The stretch of target we set out to cover was a greasy, proline-rich surface with a few charged residues scattered through it. It belongs to a GreA/GreB family elongation factor from Verrucomicrobiaceae, and the chain used here may be only one domain of that protein. Factors of this family help RNA polymerase recover when it stalls on DNA.

Target sequence: MKPFRFFDAAEYARLDHLSKSSDTHPRLTPAQRQGLAALLKEGTTITDARELARCVALGDRVKLTSPHDADDWYELELVLPADADVDADRIPLFTPVGIALLGRRTGEMIAWETPVGTREMSITSVVKLVAAGA

Against it we placed a minibinder of 86 residues, built from four helices.

Starting binder sequence: DEWRRYARFVGLTVDPGEAPEFAELARSREDREEYLRAFREMDAAFMELVAAERSGDPGRQRRARARFVAAFRRYKDAFLRIVRSN

In silico complex, binder last:
Amino acid sequence: MKPFRFFDAAEYARLDHLSKSSDTHPRLTPAQRQGLAALLKEGTTITDARELARCVALGDRVKLTSPHDADDWYELELVLPADADVDADRIPLFTPVGIALLGRRTGEMIAWETPVGTREMSITSVVKLVAAGA
Amino acid sequence: DEWRRYARFVGLTVDPGEAPEFAELARSREDREEYLRAFREMDAAFMELVAAERSGDPGRQRRARARFVAAFRRYKDAFLRIVRSN
Repeated sequence: MKPFRFFDAAEYARLDHLSKSSDTHPRLTPAQRQGLAALLKEGTTITDARELARCVALGDRVKLTSPHDADDWYELELVLPADADVDADRIPLFTPVGIALLGRRTGEMIAWETPVGTREMSITSVVKLVAAGA
Repeated sequence: DEWRRYARFVGLTVDPGEAPEFAELARSREDREEYLRAFREMDAAFMELVAAERSGDPGRQRRARARFVAAFRRYKDAFLRIVRSN
């Protein structure tokens, strides 16, 4: 199977570590580890900076737009669970939408399950945010 | 609209099948049980919100929106208590 998720090598290594260790920060459920491991098997690492700029990574700001209604859009920042903040649209990685997004690129259609059915949206923007600690 | 933002967040983040396993990350029985109660109420309030919005009944909509906002805040606090203890 050809990979359809693309990662920076350092990010891949961090995610791989989380998927294989039961004593991580954050601590993950078995289902979260299994889901992350499955996600990583769907992907590969790349080094092309232009392609990486299009790929959803942890810490990015992402815009999703419905293919059926241009007024149905949402912007979110993908974060680790402890940094979740609904008022700032900071969405945890270990959620249906976060798992659907990670490593996917602008222009792709993604889908995830919600309490009321399957939701589909297109990735219309990925913005790489500068780490505040620099 | 607070209820709109919260409803959108639920549609992006909630997996209805994962609540029991996630609750096991809690470091205390109290936090685990509060999360399960809060999730159950939030789920019920969200489903009633969806039904109320489809009904077009303004009174039902007002009650469902208020219930959902309160339920989501409780759920959010319980969720964050668990993840921030780990």

The site had three neighbourhoods. The first was the loop around the target's His25, Arg27, Leu28 and Thr29, which runs into a helix at Pro30 and Ala31. The second was the loop from Pro81 to Asp87. The third was a set of strand residues, including Tyr74, Arg90, Ile91, Pro92 and Trp112, with Pro115 and Val116 close by. The binder's helix 1 crossed the middle, where Leu12 sat against the target's Tyr74, Val97 and Trp112. Helix 2 faced the first loop, helix 3 faced Pro115 and Val116, and helix 4 ran along the second loop.

Structures and binding effects alike were computed, plausible perhaps, but never measured. Each candidate was compared with the parent, meaning the best design up to that point.

### E21L, helix 2

The first mutation replaced the binder's Glu21 with leucine. Under E21L, the interface with the target was predicted to become weaker, so the parent stayed as it was. Glu21 had rested against the target's Thr29, Pro30 and Ala31, and its side chain had hydrogen-bonded to the backbone of Ala31. Leu21 kept only slight contact with Thr29 and Ala31. Hydrogen bonds from the binder's Leu25, Arg84 and Asn86 disappeared as well. Perhaps a greasy side chain that found so little to rest against was a poor exchange for a charged one.

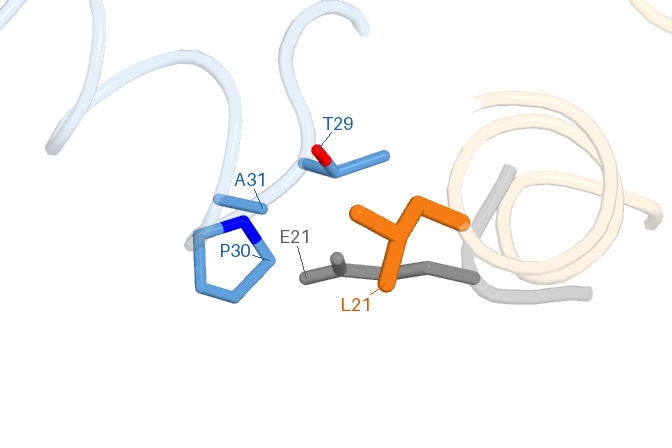
Close-up of E21L, with the old side chain in gray, the new one in orange and the target's Thr29, Pro30 and Ala31 in blue. In every panel, a dashed line is a polar contact in that particular model; a bond that most other predictions lack is treated as absent in the text.

### V83M, helix 4

Next came Val83, near the end of helix 4, changed to methionine. The V83M mutant was predicted to bind the target less avidly than the parent, and it was set aside. Val83 had nestled against the target's Pro81 and Ala82. Met83 kept Pro81, gave up Ala82 and reached Pro26 instead. Nearby, the side chain of Arg84 lost its hydrogen bond to the backbone of Ala82, and the backbone of Leu25 lost its bond to the target's Arg27. The longer side chain may have been too large for the space valine had filled.

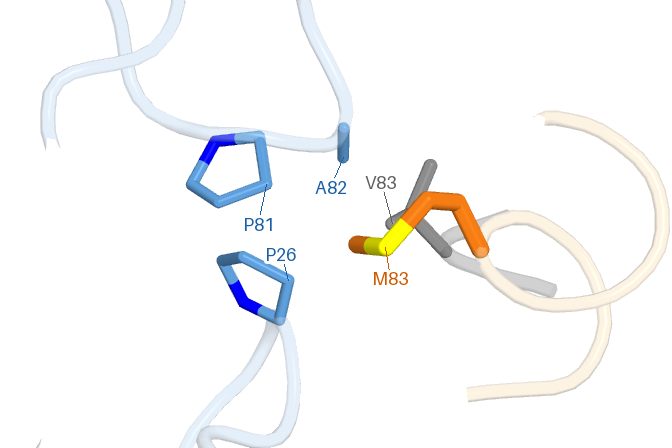
Close-up of V83M beside the target's Pro26, Pro81 and Ala82.

### F79Y, helix 4

One turn back along helix 4, Phe79 became tyrosine. The binder carrying F79Y was predicted to outperform the parent in binding the target, and it became the new parent. Phe79 had lain against the target's Pro92, and Tyr79 did the same. An aromatic ring suits a proline, and this mutation kept the ring while adding a hydroxyl. The contacts did not show what the hydroxyl contributed, so the gain went unexplained.

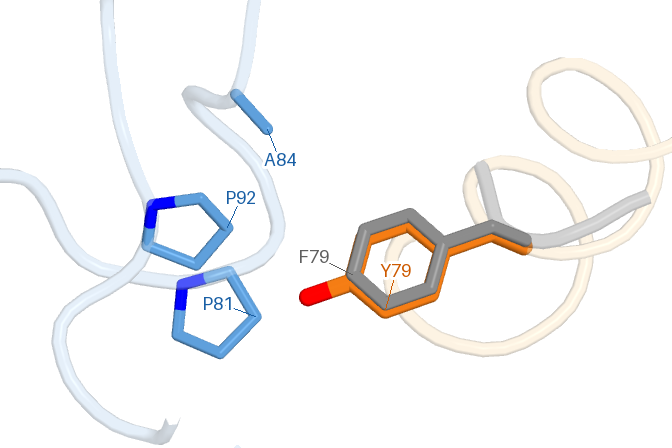
Close-up of F79Y beside the target's Pro81, Ala84 and Pro92.

### Y6F, helix 1

This was the reverse exchange, at Tyr6 on helix 1: the ring stayed and the hydroxyl went. In the Y6F variant, recognition of the target was predicted to be far poorer than in the parent, which was kept. Tyr6 had sat against the target's Val86. For Phe6 the model could not settle on a trustworthy placement of the binder, so there were no new contacts to read. The hydroxyl seemed to matter, but the parent's contacts did not say why.

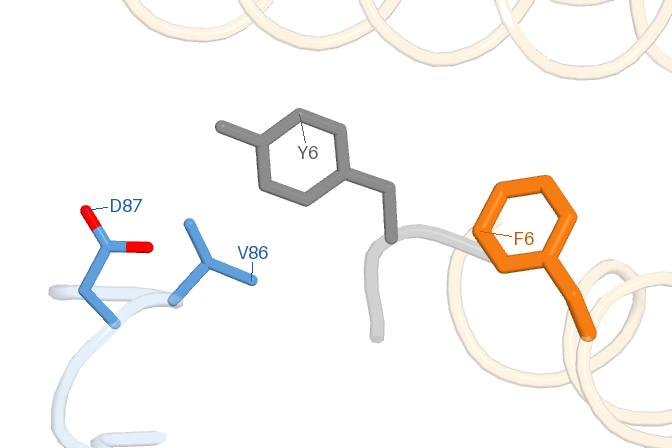
Close-up of Y6F, laid onto the parent's pose, with the target's Val86 and Asp87.

### D43Y, helix 3

Asp43, on helix 3, had no steady contact with the target; here it was changed to tyrosine. The interface of D43Y with the target was likely better than that of the parent, by prediction, and the mutation was carried forward. Tyr43 now lay against the target's Pro115, which the binder's Phe46 already touched. A plausible reason is that an aromatic ring offered this proline a surface that a small, charged aspartate could not.

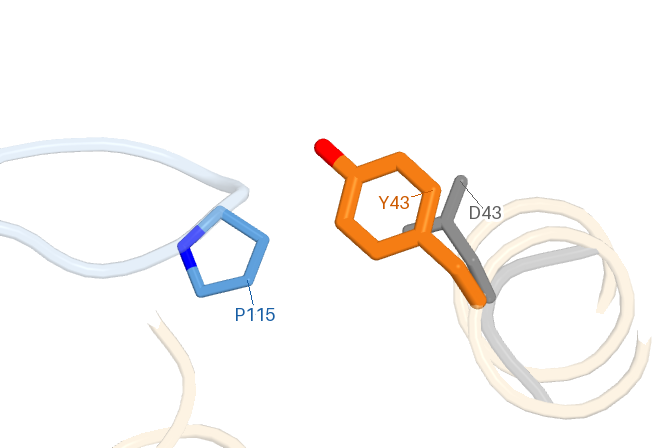
Close-up of D43Y beside the target's Pro115.

### V83L, helix 4

We returned to Val83, this time with leucine. Under V83L, the interface with the target was predicted to become far weaker, and the parent stood. Leu83 held on to the target's Pro81 but lost Ala82. Arg84 let go of Ala82 altogether, and Leu25 lost its contact with Leu28. Two gains did not make up for this: Arg8 formed a side-chain hydrogen bond to the backbone of Trp73, and Lys76 a salt bridge with Asp87. Leucine is only a little larger than valine, yet the extra bulk again looked unwelcome.

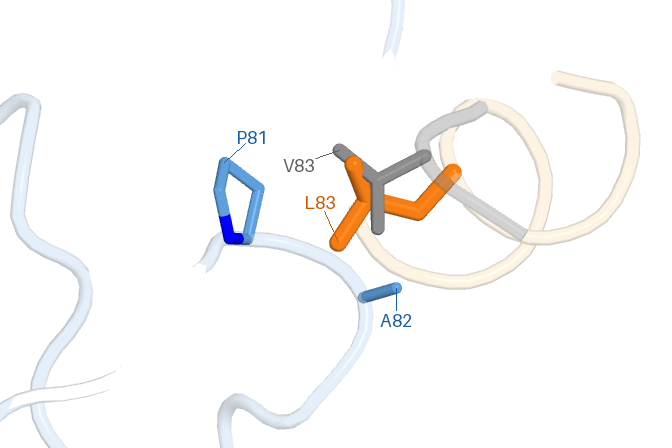
Close-up of V83L beside the target's Pro81 and Ala82.

### V83Y, helix 4

The same position was then given tyrosine, a much larger side chain with an aromatic ring. The V83Y mutant was predicted to bind the target less avidly than the parent, which was retained. Tyr83 did touch both Pro81 and Ala82, as valine had. Elsewhere, Lys76 paired with the target's Asp87, and Tyr79 reached Ala84 and hydrogen-bonded to the backbone of Pro81. But Arg84 again lost its hold on Ala82, and Leu25 lost Leu28. Methionine, leucine and tyrosine are all larger than valine, and all three cost Arg84 its hydrogen bond, so size remained the likeliest common cause.

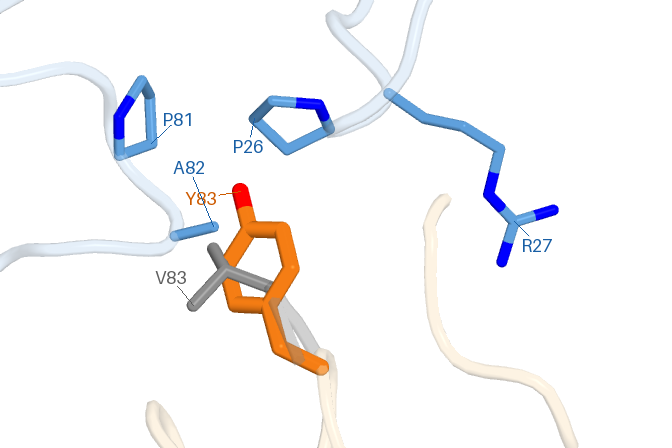
Close-up of V83Y beside the target's Pro26, Arg27, Pro81 and Ala82.

### F9W, helix 1

On helix 1, Phe9 was replaced by tryptophan. The binder carrying F9W was predicted to outperform the parent in binding the target, and it became the new parent. Phe9 had covered the target's Val86 and Ile91. Trp9 kept both and spread to Ala84, Asp85, Arg90 and Pro92. On helix 2, Glu21 lost its contact with Ala31 and Leu25 its contact with Leu28, though neither loss seemed to outweigh the change. A large aromatic with some polar character may suit a patch where greasy and charged residues sit side by side.

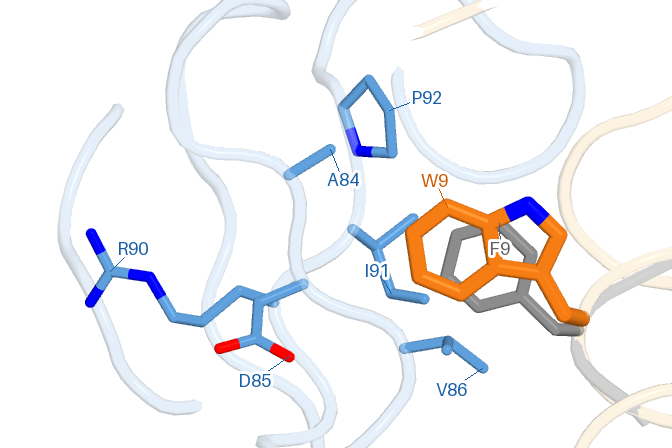
Close-up of F9W beside the target's Ala84, Asp85, Val86, Arg90, Ile91 and Pro92.

### A7R, helix 1

Ala7, also on helix 1, was changed to arginine. In the A7R variant, recognition of the target was predicted to be about equal to that of the parent, so nothing was carried forward. Ala7 had no steady contact with the target, and neither did Arg7. A long, charged side chain that meets nothing on the target would be expected to change little.

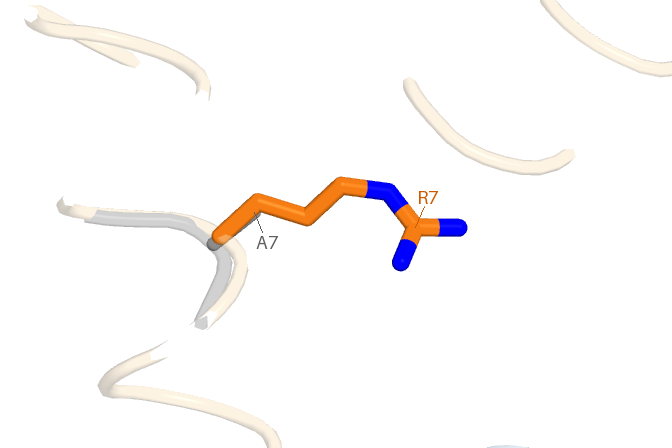
Close-up of A7R, where no target residue lies near enough to be drawn.

### R8I, helix 1

At the neighbouring position, Arg8 became isoleucine, which swapped a charge for a greasy branch. The interface of R8I with the target was likely about equal to that of the parent, by prediction, and the parent stayed. Arg8 had lain along the target's Tyr74, and Ile8 did too, while Leu25 regained Leu28. The carbon chain of arginine and the side chain of isoleucine can both cover a tyrosine ring, which may be why the charge hardly mattered.

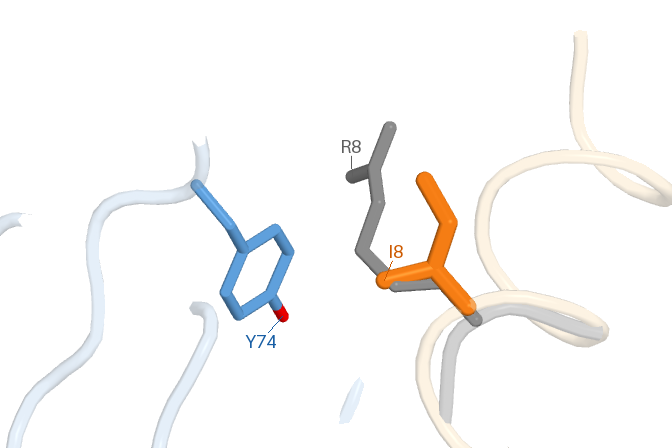
Close-up of R8I beside the target's Tyr74.

### N86F, the chain's end

Asn86, the last residue of the binder, was exchanged for phenylalanine. Under N86F, the interface with the target was predicted to become neither clearly stronger nor clearly weaker, and the parent was kept. The backbone of Asn86 had hydrogen-bonded to the target's His25, and the residue had also bonded to Arg27 and rested against it. Phe86 retained only a faint contact with His25. Meanwhile the binder's Phe22 settled against Thr29, and that new greasy contact may have offset part of the loss.

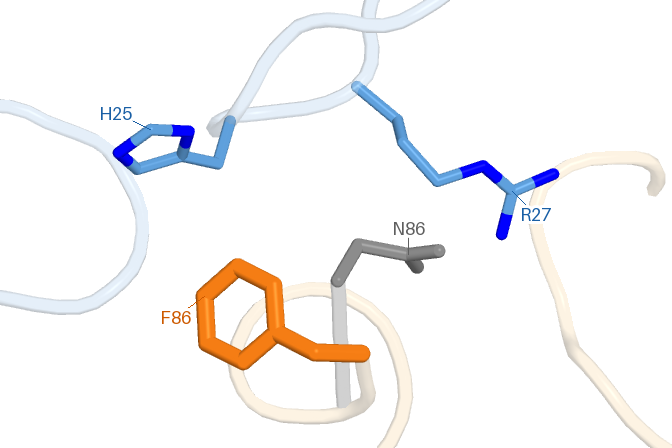
Close-up of N86F beside the target's His25 and Arg27.

### V50E, helix 3

On helix 3, Val50 was changed to glutamate. The V50E mutant was predicted to bind the target about as well as the parent did, and it was not adopted. Val50 had touched the target's Val116, and Glu50 still did. The carbons of glutamate's side chain could plausibly stand in for valine there, with its charge left in water.

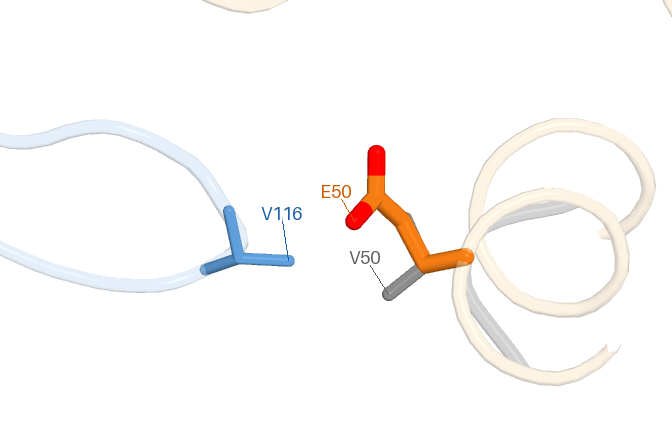
Close-up of V50E beside the target's Val116.

### L25F, helix 2

Leu25, facing the target's first loop, was replaced by phenylalanine. The binder carrying L25F was predicted to underperform the parent by a wide margin, and the parent stood. The backbone of Leu25 had hydrogen-bonded to the target's Arg27, while its side chain covered Arg27 and Thr29. Phe25 touched both and added Leu28, but the backbone bond was gone. Glu21 also lost Pro30, and Arg84 lost its packing against Ala82. The larger ring may have pushed neighbouring contacts out of place.

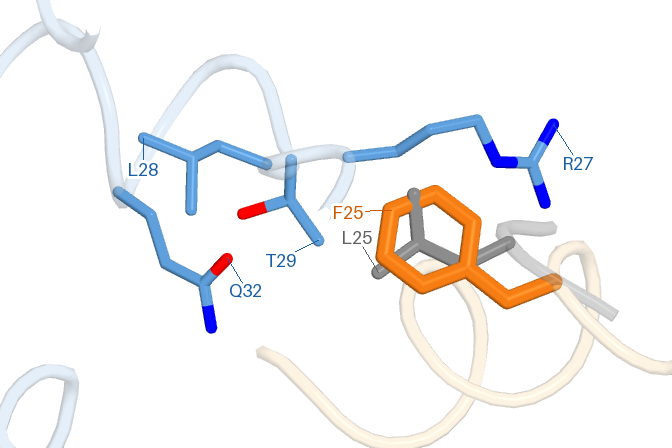
Close-up of L25F beside the target's Arg27, Leu28, Thr29 and Gln32.

### E21S, helix 2

Glu21 came up again, now as serine. In the E21S variant, recognition of the target was predicted to be about equal to that of the parent, which was retained. Ser21 lost the side-chain hydrogen bond to the backbone of Ala31 and the contact with Pro30, and it only grazed Thr29. Leu25 regained Leu28. Leucine had lost the same hydrogen bond and fared worse, so that bond alone did not settle the matter. A small polar residue may simply be easier to tolerate here than a greasy one.

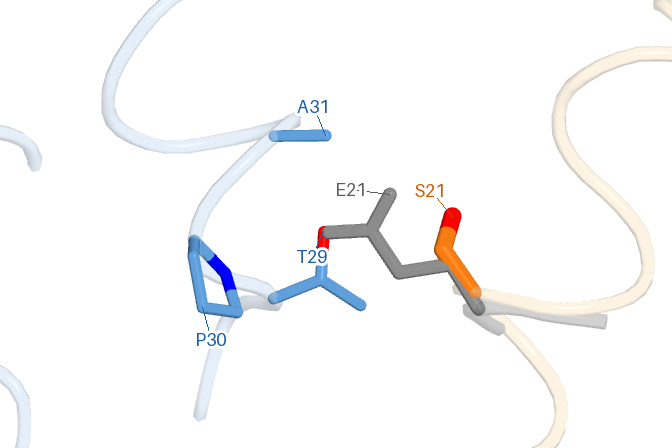
Close-up of E21S beside the target's Thr29, Pro30 and Ala31.

### W9Y, helix 1

Trp9 was then changed to tyrosine. The interface of W9Y with the target was likely about equal to that of the parent, by prediction, and tryptophan stayed. Tyr9 touched only Val86 and Ile91, the same pair Phe9 had covered, so tryptophan's wider reach could not by itself account for its gain. Tyrosine and tryptophan are both aromatics with a polar group, and that shared character may be what counts.

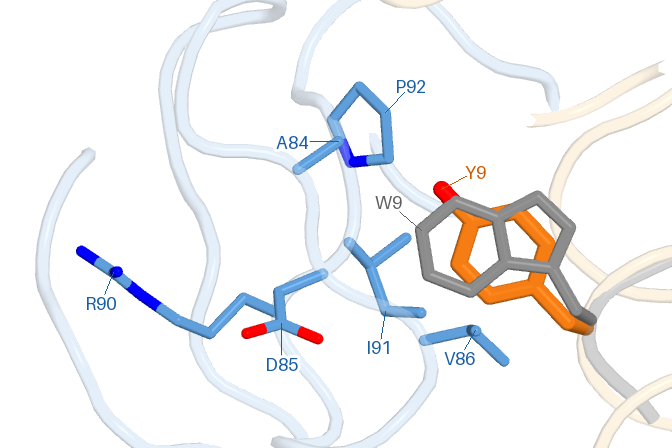
Close-up of W9Y beside the target's Ala84, Asp85, Val86, Arg90, Ile91 and Pro92.

### Y43H, helix 3

Tyr43 was exchanged for histidine. Under Y43H, the interface with the target was predicted to become neither clearly stronger nor clearly weaker, and the parent was kept. His43 made only a glancing contact with the target's Pro115. The binder's Val14 and Pro16 moved onto that proline, however, and Glu21 regained Ala31. Those neighbours may have compensated for the smaller ring.

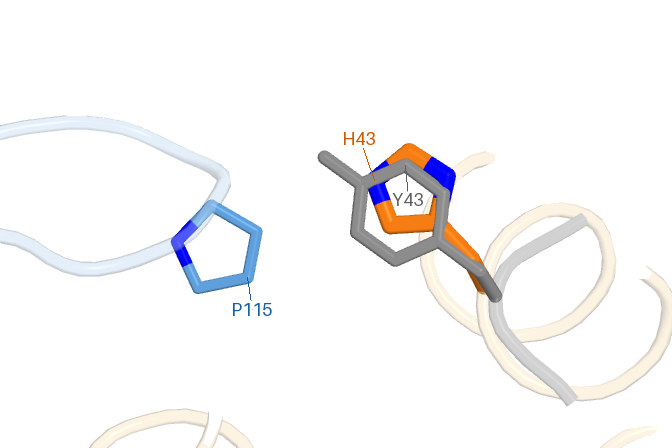
Close-up of Y43H beside the target's Pro115.

### Where the design ended

The best design carried F79Y, D43Y and F9W, and it was predicted to bind far better than the starting binder.

Final binder sequence: DEWRRYARWVGLTVDPGEAPEFAELARSREDREEYLRAFREMYAAFMELVAAERSGDPGRQRRARARFVAAFRRYKDAYLRIVRSN

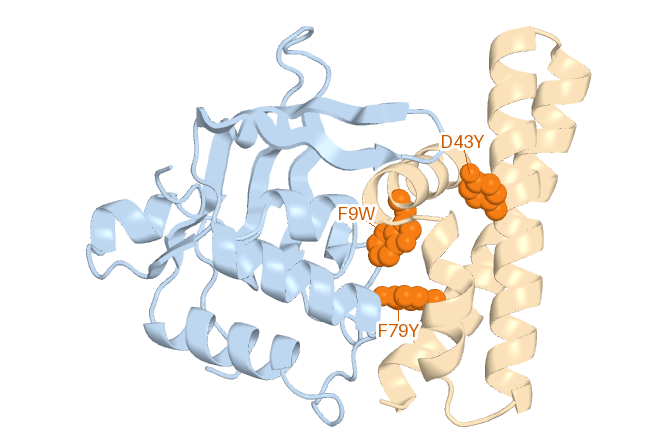
The whole final complex, with the target in pale blue, the binder in pale orange and the side chains that differ from the start as orange spheres.

So what did this target want from a binder? The predictions favored aromatic side chains with some polar character on its greasy, proline-rich surface: tryptophan or tyrosine at position 9 against Val86 and Ile91, tyrosine at 79 against Pro92, and tyrosine or histidine at 43 near Pro115. Tyr6, against Val86, was best left alone, since even losing its hydroxyl was costly.

They favored modest size at two places. Position 83 wanted valine beside Pro81 and Ala82, and each larger replacement fared worse. Position 25 wanted leucine beside Arg27 and Thr29, although phenylalanine was the only alternative tried. At position 21 glutamate or serine was acceptable and leucine was not.

Positions 7, 8, 50 and 86 each tolerated the one change tried there, which makes them candidates for adjusting other properties. Leu12 and Gly11, which hydrogen-bonded through their backbones to Val97 and Trp112, were never varied; they look central, but that remains untested.